Scientist: The target is an actophorin-like protein from Acropora.
Target sequence: MANSGVTVSEDCIKRFNEMKKDHKHSFLIMSIKGQKQVEVDELGKQNTPEDNNEETFNTMKKKVLEQNEPKYIVFDFLYETNDGRRDKLAFINWCSDDCNVKKKMLHSSSEDAVKKAVNGVQIKVQANDRGELDYQAILERLRRSGK
Starting nanobody, numbered sequentially from its first residue: QVQLQESGGGLVQAGGSLRLSCAASGGTDSIRAMAWFRQAPGKAREFAAGIERYYGFTDYEDSVKGRFTISRDNAKNTMYLQMNSLKPEDTAVYYCAASDDSSRYVSRSPEGYDYWGKGTQVTVSS

Modelled complex:
């Protein structure tokens, strides 16, 4: 697999660790800037017991779709099980089929560096159209991972 | 090793109040959830209330809702149970429990907890 030479900013690593270790952000959106570095685009607010996790996801999705750029996303899924509520992190690689070929190639070749920087997500998901960026579908895959 | 120390138990008349404390020490950075379980004479150990460390998510057994309030002080690694409007049926040994499963909030099952205190007696007289 080719390595693009794009770096992952320290801020991405810091904010991911805040999600993983301290549960401080509901989501993290990252993208490549200047063809050189993956940087933080946006952070979600910390979840609260009153928040609807699917509404949070759809708010994030709307922001991502409005920008029409490839994104690396970490989302904190909150869901109910037979033994109480859980949360788990999913990595979502968003790259629309309609995106510019050069952007797609740079995004794809940089993905491994991002995955290493966000070590500890429970599942990794590819999404190439708006239908694949779907809360219930990703949550179902996460439930089945069990790990 | 995580160690849990309960305090605040005692004898109280029906309608009264008590506040239980559970202080956690040793390796406490890993604790995701803490809970109170209670065991009345001749009965199984049962969930009373639990609290999740990061979001403040709480859960209560139905018979204590509205009467018991669980809270936490993360700086002191201490959980509290404010018990109001106490009834004779609240008489039990109350156990503090803690879980280090980073993905799970509060469990109502004793099996969801990795660490346990020795318990504190609460006796509610009529």
């Amino acid at each position: 697999m080719a390595n693009s030479g794009v770096t992952v900013s320290e801020d991405c690593i810091k904010r991911f660790n805040e999600m993983k270790k301290d549960h401080k952000h509901s989501f993290l959106i990252m993208s490549i800037k200047g063809q050189k570095q993956v940087e933080v685009d946006e952070l979600g607010k910390q979840n609260t017991p009153e928040d609807n996790n699917e509404e949070t996801f759809n708010t994030m999705k709307k922001k991502v779709l409005e920008q029409n750029e490839p994104k690396y996303i970490v989302f904190d899924f909150l869901y109910e099980t037979n033994d109480g509520r859980r949360d788990k992190l999913a990595f979502i690689n968003w790259c629309s089929d309609d995106c510019n070929v050069k952007k797609k190639m740079l995004h794809s070749s940089s993905e491994d560096a991002v995955k290493k920087a966000v070590n500890g997500v429970q599942i990794k998901v590819q999404a190439n159209d708006r239908g694949e960026l779907d809360y219930q579908a990703i949550l179902e895959r996460l439930r089945r991972s069990g790990k | 090793q995580v160690q849990l120390q309960e305090s605040g138990g005692g004898l109280v008349q029906a309608g009264g109040s008590l506040r239980l404390s559970c202080a956690a020490s040793g390796g406490t950075d890993s604790i995701r959830a803490m809970a109170w379980f209670r065991q009345a004479p001749g009965k199984a150990r049962e969930f009373a209330a639990g609290i999740e460390r990061y979001y403040g998510f709480t859960d209560y057994e139905d018979s204590v809702k509205g009467r018991f309030t669980i809270s936490r002080d993360n700086a002191k690694n201490t959980m509290y149970l404010q018990m109001n409007s106490l009834k004779p049926e609240d008489t039990a040994v109350y156990y503090c429990a803690a879980s280090d499963d980073s993905s799970r909030y509060v469990s109502r099952s004793p099996e969801g907890y990795d660490y346990w205190g020795k318990g504190t007696q609460v006796t509610v007289s009529s």

Colleague: All structures and binding effects here are computed, not measured, and may be mistaken.

Scientist: The first variant combines R32P in CDR1, Y55I in CDR2 and S102T in CDR3. In the parent sequence, R32 forms a salt bridge with target D87. Y55 hydrogen-bonds to target H23, D76 and D87 and lies against H23, Q46 and N47, while S102 only grazes H23 and D87. Is binding lost with these substitutions?

Colleague: Yes, predicted binding declines steeply, so the parent sequence stays as it was. The model finds no placement it trusts, which leaves no new contacts to read. Proline and isoleucine cannot replace the charge and hydrogen bonds of R32 and Y55, a likely reason, though the three substitutions cannot be separated.

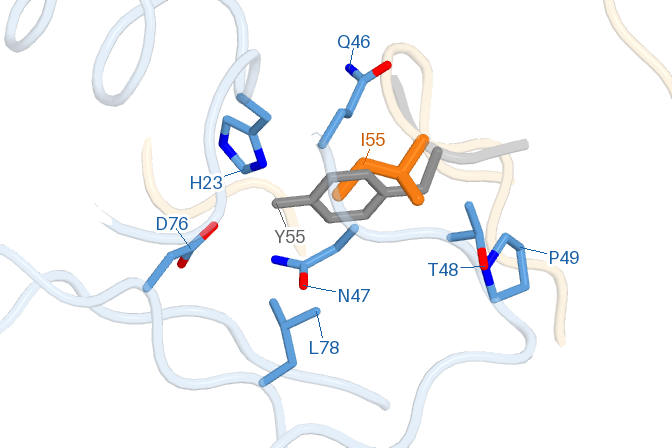
Y55I, with the old side chain in gray, the new one in orange and target residues including H23, Q46, N47 and D76 in blue. Dashes in these pictures mark polar contacts in a single prediction; the text counts only contacts that most of the models share.

Scientist: Next, three CDR3 substitutions together: S103L, Y105R and V106L. S103 hydrogen-bonds to target R86, pairs backbone to backbone with D87 and touches K88. Y105 pairs through its backbone with target R85 and rests on R85, R86 and D87. V106 has only slight contact with D83, G84 and R85. Could you advise me whether this weakens or strengthens the grip on the target?

Colleague: It weakens it, by a large predicted margin, and the parent sequence is kept. Again the binder has no reliable modelled position. Y105R would put a positive charge near target R85 and R86, so repulsion may contribute, but S103L and V106L came along with it.

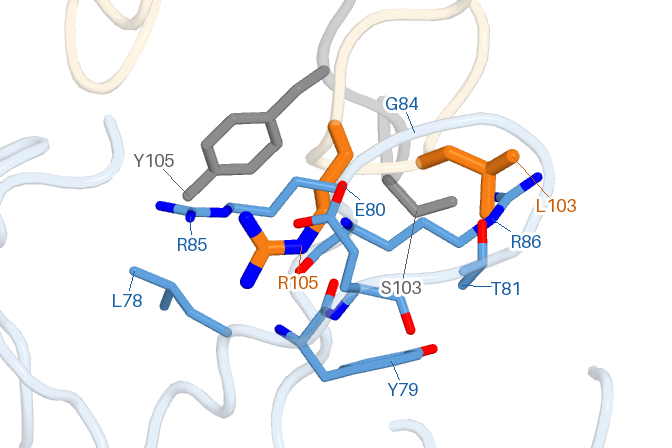
Y105R and S103L, laid onto the earlier design's pose, near target L78, G84, R85 and R86.

Scientist: Now R32Y alone, in CDR1, where the arginine has its salt bridge with target D87. In what direction, if any, would it move binding?

Colleague: Sharply downward, according to the prediction, so R32 stays. The model cannot settle on how the variant would sit. Tyrosine is uncharged and cannot form that salt bridge, which probably matters, and here no other substitution shares the blame.

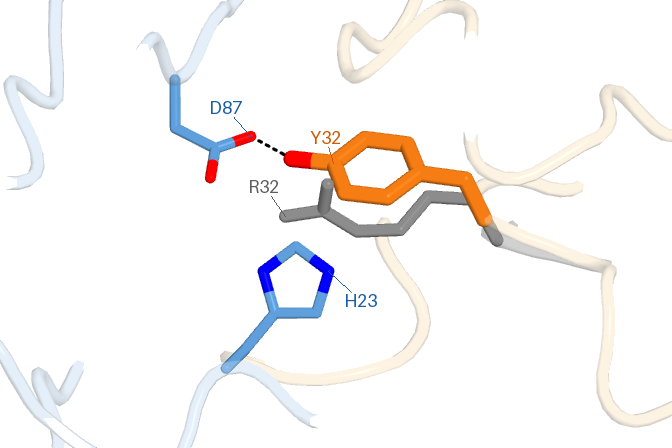
R32Y beside target H23 and D87.

Scientist: The next variant returns to CDR3 with R104I, R108P and S109K. R104 has a salt bridge with target D83 but also lies against R86, which carries the same charge. R108 and S109 each have only a light touch on D83. Is binding lost with these three?

Colleague: No, it's gained, and by a large predicted margin. All three substitutions pass into the parent sequence. I104 still rests on target R86, P108 brushes N82, D83 and G84, and K109 now holds D83 through a salt bridge. D101 loses its salt bridge with R86, so not every contact improves. One plausible reading is that a positive charge leaves the neighborhood of R86 while D83 keeps a positive partner. How much each substitution contributes is unknown.

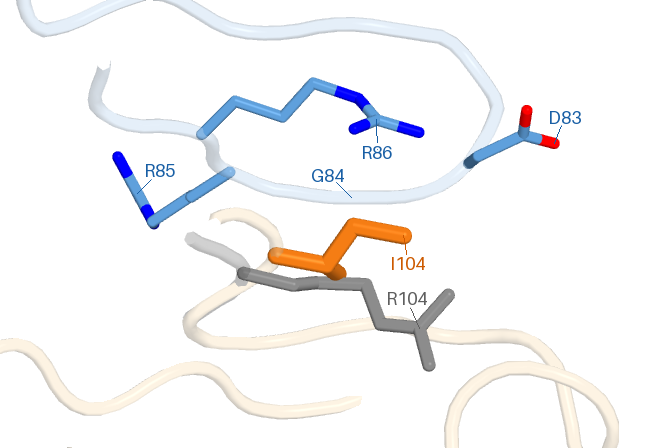
R104I near target D83, G84, R85 and R86.

Scientist: From that new parent sequence, consider Y54F and Y55E in CDR2 with V106G in CDR3. Y54 lies against target D22 and H23, and its backbone hydrogen-bonds to Q46. Y55 touches H23, N47, L78 and D87 and hydrogen-bonds to D76 and D87. V106 pairs backbone to backbone with R85. Does the grip weaken or strengthen?

Colleague: It is expected to weaken severely, and none of the three is carried forward. No dependable arrangement emerges from the model. Y55E would bring a negative charge toward target D76 and D87, so repulsion is a fair suspicion, but the other two substitutions may also count.

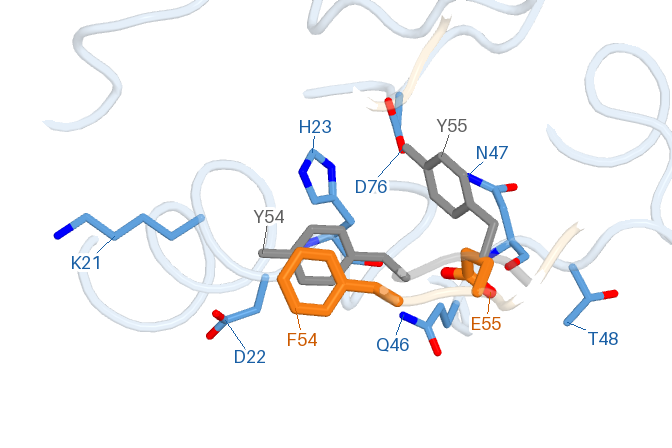
Y55E and Y54F, laid onto the earlier design's pose, near target residues including D22, H23, N47 and D76.

Scientist: V106Y comes next, by itself. V106 sits in CDR3 and meets target R85 through paired backbones. Which way does binding move?

Colleague: Upward, the prediction says, and plainly so; Y106 joins the parent sequence. The backbone pairing with target R85 remains, and the tyrosine side chain now lies along R85 as well. K109 gains a hydrogen bond to the backbone of N82, although D59 loses its salt bridge with R85. The larger side chain probably helps by covering more of R85.

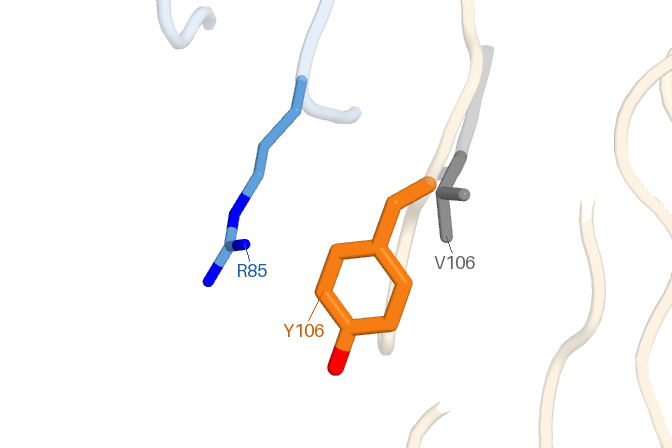
V106Y beside target R85.

Scientist: Then what of Y106W? The tyrosine keeps the backbone pairing with target R85 and covers its side chain. Is binding lost?

Colleague: Yes, a plain decline is predicted, and Y106 is retained. W106 has the same listed contacts with R85 as the tyrosine had, so the contacts don't explain the drop. Tryptophan's extra bulk may fit less well, but that is only a guess.

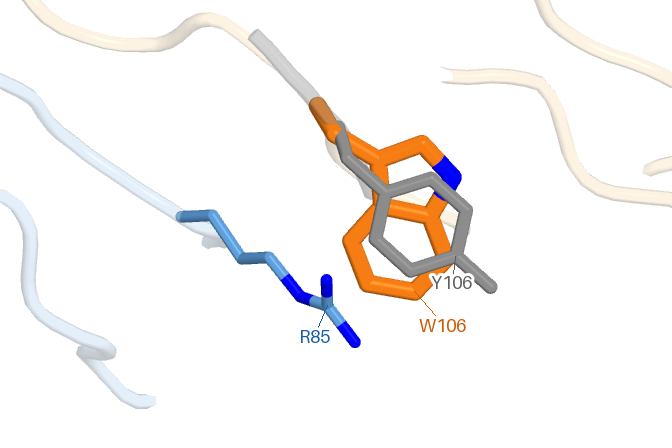
Y106W beside target R85.

Scientist: The next variant pairs S103L with Y106S, both in CDR3. S103 hydrogen-bonds to target R86, shares a backbone pairing with D87 and touches K88. Y106 has its backbone pairing and side-chain contact with R85. Would this weaken or strengthen the binder's hold?

Colleague: Weaken it, with a large predicted loss, so both original residues stay. L103 now rests on target G84 in place of its former contacts, and S106 merely skims D83, G84 and R85. Y55 gains a hydrogen bond to H23, which evidently does not compensate. The small serine covers little of R85, a probable part of the loss, but S103L is not tested apart from it.

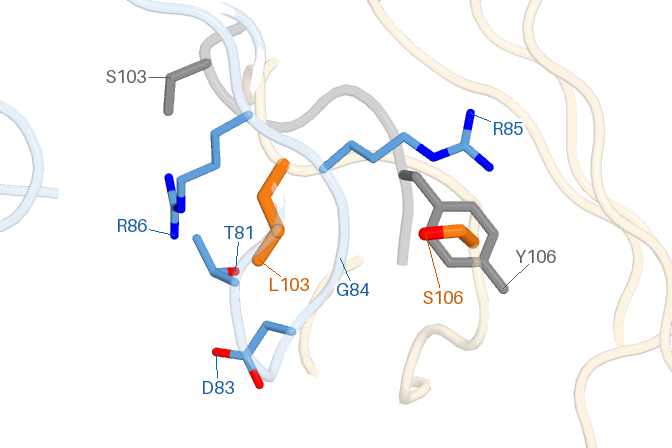
S103L and Y106S, with the old binder laid onto the new pose, near target D83, G84, R85 and R86.

Scientist: Now Y55L in CDR2 with Y105F and K109R in CDR3. Y55 lies against target H23, Q46 and N47 and hydrogen-bonds to D87. Y105 touches L78, R85, R86 and D87 and pairs its backbone with R85. K109 hydrogen-bonds to the backbone of N82. In what direction would binding go?

Colleague: Far downward, by the prediction, and the parent sequence is unchanged. The modelled position is too uncertain to list contacts. Leucine cannot make the hydrogen bond that Y55 makes to D87, which may be part of it, though the three substitutions remain entangled.

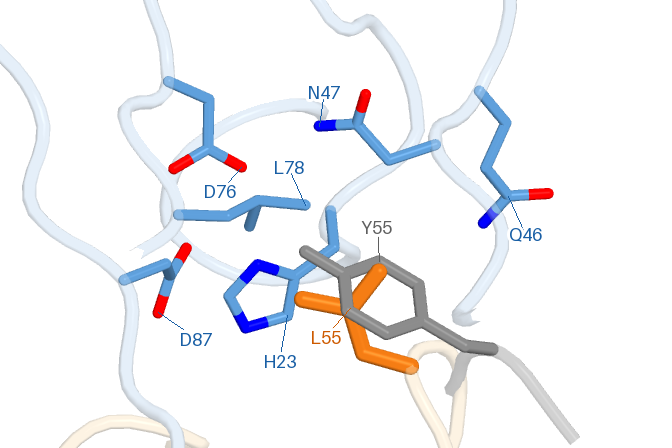
Y55L near target H23, Q46, N47, D76, L78 and D87.

Scientist: G112R stands alone. G112, late in CDR3, only just meets target D83. Is binding lost with an arginine there?

Colleague: Yes, a steep decline is predicted, and G112 stays. Yet R112 does reach target D83 and forms a salt bridge with it, and D59 regains one with R85. Against that, R112 comes near R86, which has the same charge, and R32 no longer touches H23. Repulsion from R86 could outweigh the new salt bridge, so a gained contact need not mean a better design.

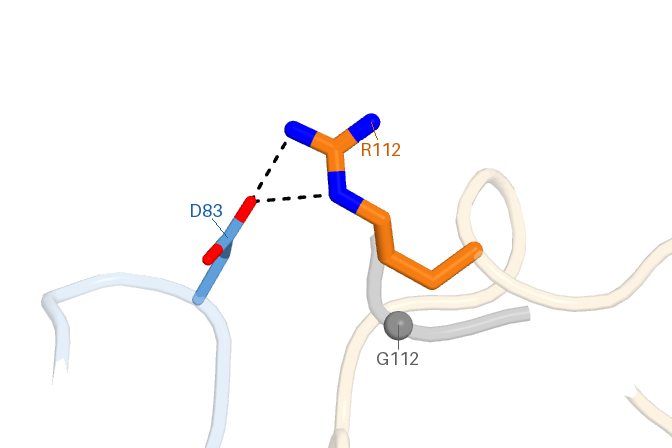
G112R beside target D83.

Scientist: R32Y again, now in the improved parent sequence. Here R32 touches target H23 as well as forming its salt bridge with D87. Does the substitution weaken or strengthen the grip?

Colleague: It weakens it, with another large predicted loss, so R32 is kept. As before, the model offers no trustworthy placement. The loss of positive charge opposite D87 remains the likeliest reason, and the improved CDR3 does not make up for it.

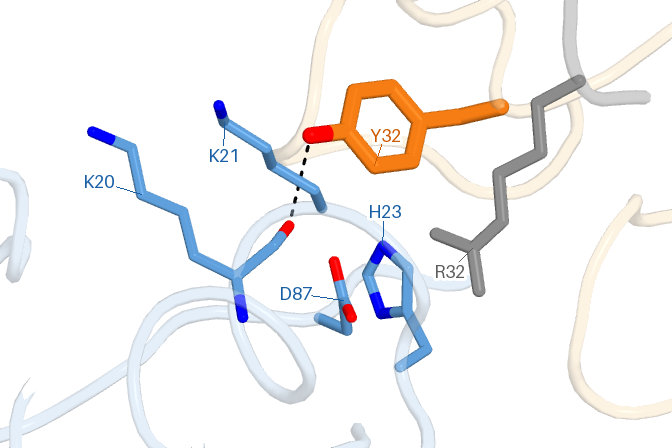
R32Y in the improved parent sequence, near target K20, K21, H23 and D87.

Scientist: Next come Y106I and G112F together. Y106 covers target R85 and pairs with its backbone; G112 has little more than a passing contact with D83. Which way would binding shift?

Colleague: Upward, a plain predicted gain, and both substitutions enter the parent sequence. I106 keeps the backbone pairing and the contact with target R85, while F112 now lies against D83. F57 also reaches T48 and L78, and D59 touches R85, though K109 gives up its hydrogen bond to the backbone of N82. The broader contact from F112 may help, but the pair cannot be split.

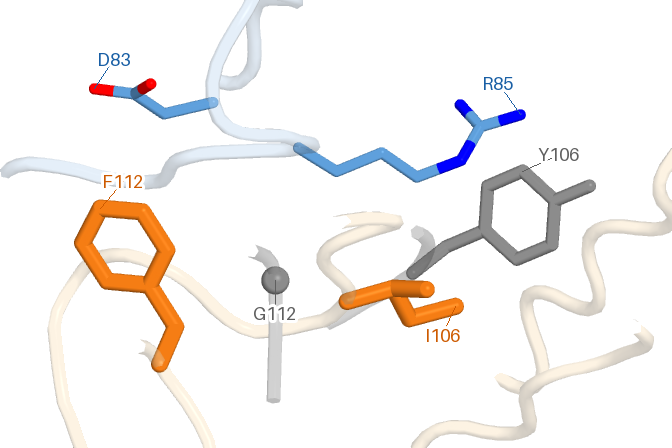
Y106I and G112F near target D83 and R85.

Scientist: From there, take R32K in CDR1, G56N in CDR2 and Y105R in CDR3. R32 holds target D87 and touches H23, G56 has a marginal contact with P49, and Y105 covers R85, R86 and D87 while pairing its backbone with R85. Is binding lost?

Colleague: Yes, predicted binding falls heavily, and all three are left out. No believable pose results. Lysine keeps the charge of R32, so suspicion falls more naturally on Y105R, which adds positive charge near target R85 and R86. That remains an inference, since the three were changed together.

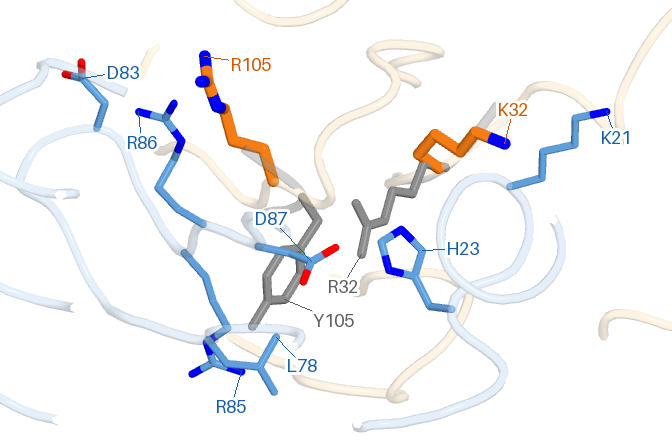
Y105R and R32K near target residues including H23, R85, R86 and D87.

Scientist: Consider Y105V with F112L, both in CDR3. Y105 has the contacts just described, and F112 lies against target D83. Is the hold weaker or stronger?

Colleague: Weaker, a plain predicted loss, so Y105 and F112 remain. V105 and L112 keep their predecessors' listed contacts. Elsewhere, D59 loses its contact and salt bridge with target R85, and I104 leaves R86, while D101 regains a salt bridge with R86. Both substitutions replace an aromatic ring with a smaller side chain, which may loosen the fit.

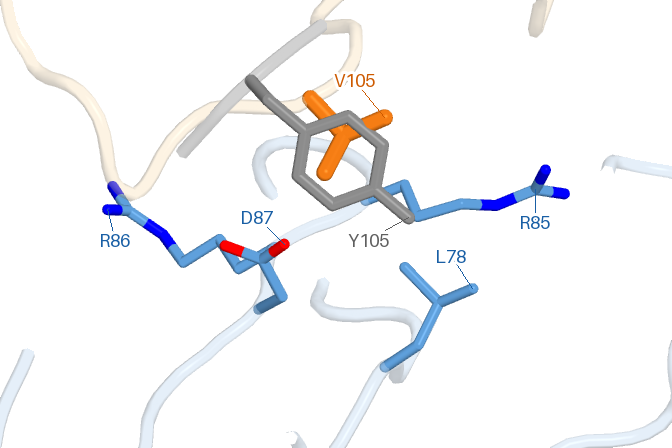
Y105V near target L78, R85, R86 and D87.

Scientist: Y55W in CDR2 now joins Y105Q in CDR3. Y55 touches target H23, N47, L78 and D87 and hydrogen-bonds to D76 and D87; Y105 is as before. Where does binding go?

Colleague: Well down, the prediction says, and neither is adopted. W55 touches more of the target, adding Q46 and D76, and hydrogen-bonds to the backbone of H23, but the hydrogen bonds to D76 and D87 are gone. Q105 keeps the backbone pairing and gains a hydrogen bond to D87. R32 leaves H23, and I106 no longer covers R85. These mixed changes do not fully explain so large a loss.

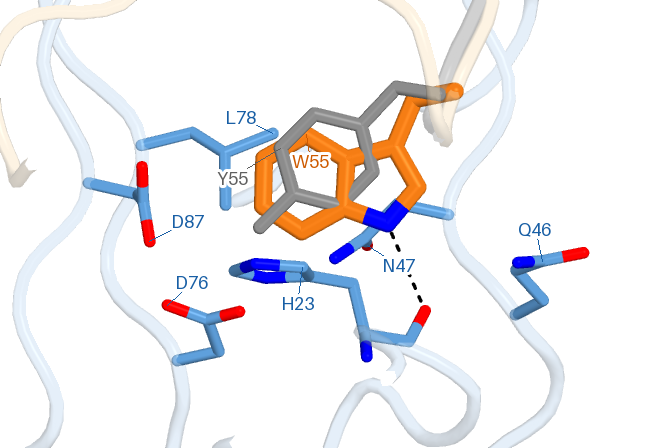
Y55W near target H23, Q46, N47, D76, L78 and D87.

Scientist: What about F57W in CDR2 with I106V and K109L in CDR3? F57 lies against target T48, P49, L78 and R85. I106 covers R85 and pairs with its backbone, and K109 touches D83 and forms a salt bridge with it. Is binding lost?

Colleague: Yes, a severe decline is predicted, and the parent sequence stands. W57 keeps only target P49 and R85, V106 loses the backbone pairing, and L109 still touches D83 but without the salt bridge. D59 also loses R85. The uncharged leucine cannot replace lysine's salt bridge, one probable cost among several.

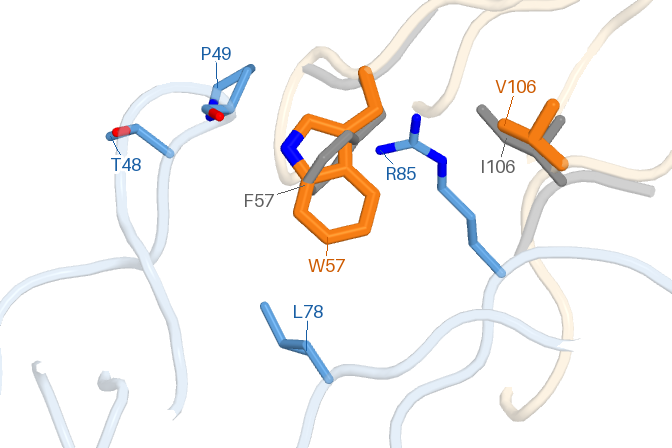
F57W and I106V near target T48, P49, L78 and R85.

Scientist: The last variant has Y105G, K109R and P110E, all in CDR3. Y105 and K109 have the contacts already given, and P110 has no lasting contact with the target. Does this weaken or strengthen the grip?

Colleague: It weakens it, by a wide predicted margin, so none is kept. G105 retains only the backbone pairing with target R85, while R109 preserves both the contact and the salt bridge with D83. E110 still meets nothing steadily. Glycine has no side chain to cover R85, R86 and D87, the likeliest cause, though P110E cannot be excluded.

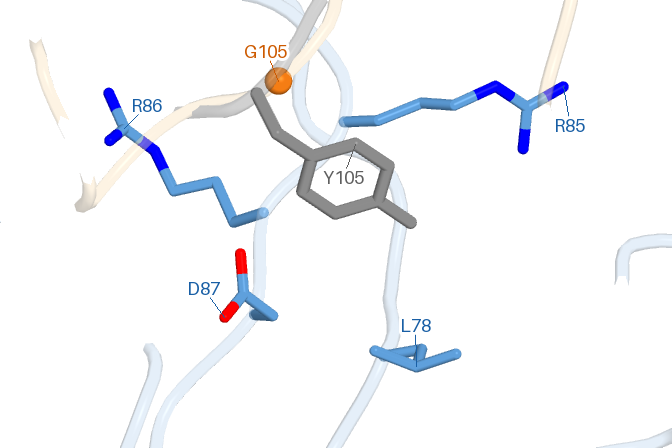
Y105G near target L78, R85, R86 and D87.

Scientist: Which sequence is the overall best, then?

Colleague: The one carrying R104I, R108P, S109K, V106I and G112F, predicted to bind far better than the starting nanobody.
Final sequence: QVQLQESGGGLVQAGGSLRLSCAASGGTDSIRAMAWFRQAPGKAREFAAGIERYYGFTDYEDSVKGRFTISRDNAKNTMYLQMNSLKPEDTAVYYCAASDDSSIYISPKPEFYDYWGKGTQVTVSS

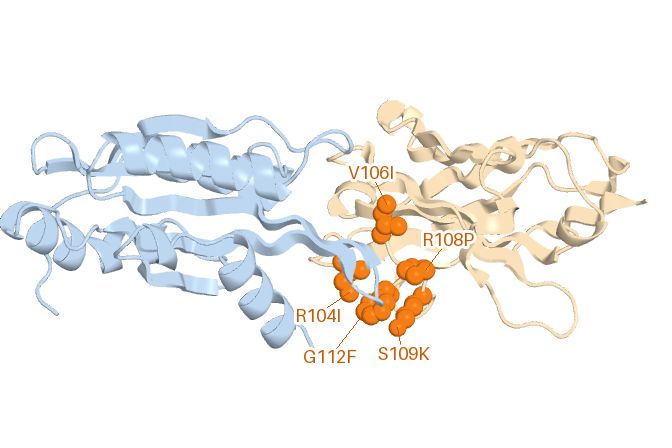
The whole final complex, with the target in pale blue, the binder in pale orange and the side chains that differ from the start as orange spheres.

Scientist: What does this target want from a binder?

Colleague: The predictions favor matching its charged strand, R85 to D87, and the neighboring D83. Position 32 wants arginine opposite target D87: tyrosine fails there twice on its own, while lysine is only seen in company. Position 55 favors tyrosine, which combines contact with hydrogen bonds. Isoleucine, glutamate, leucine and tryptophan all accompany large losses, but always beside other substitutions.

Scientist: And CDR3?

Colleague: Tyrosine looks best at 105, over target R85 and R86. Arginine, phenylalanine, valine, glutamine and glycine all coincide with losses, though none is isolated. Position 106 wants a side chain that covers R85: tyrosine beats valine and tryptophan in single substitutions, and isoleucine does well alongside G112F. At 104, isoleucine belongs to the most helpful group, as does lysine at 109, where it can hold D83.

Scientist: What should be avoided?

Colleague: Extra positive charge near target R85 and R86 is the main hazard. G112R fails alone despite its salt bridge with D83, whereas phenylalanine at 112 is part of a gain. Serine at 103 and phenylalanine at 57 are also best left alone, on weaker evidence, because their replacements were never separated from other changes. And a longer list of contacts is no guarantee: Y55W with Y105Q shows that.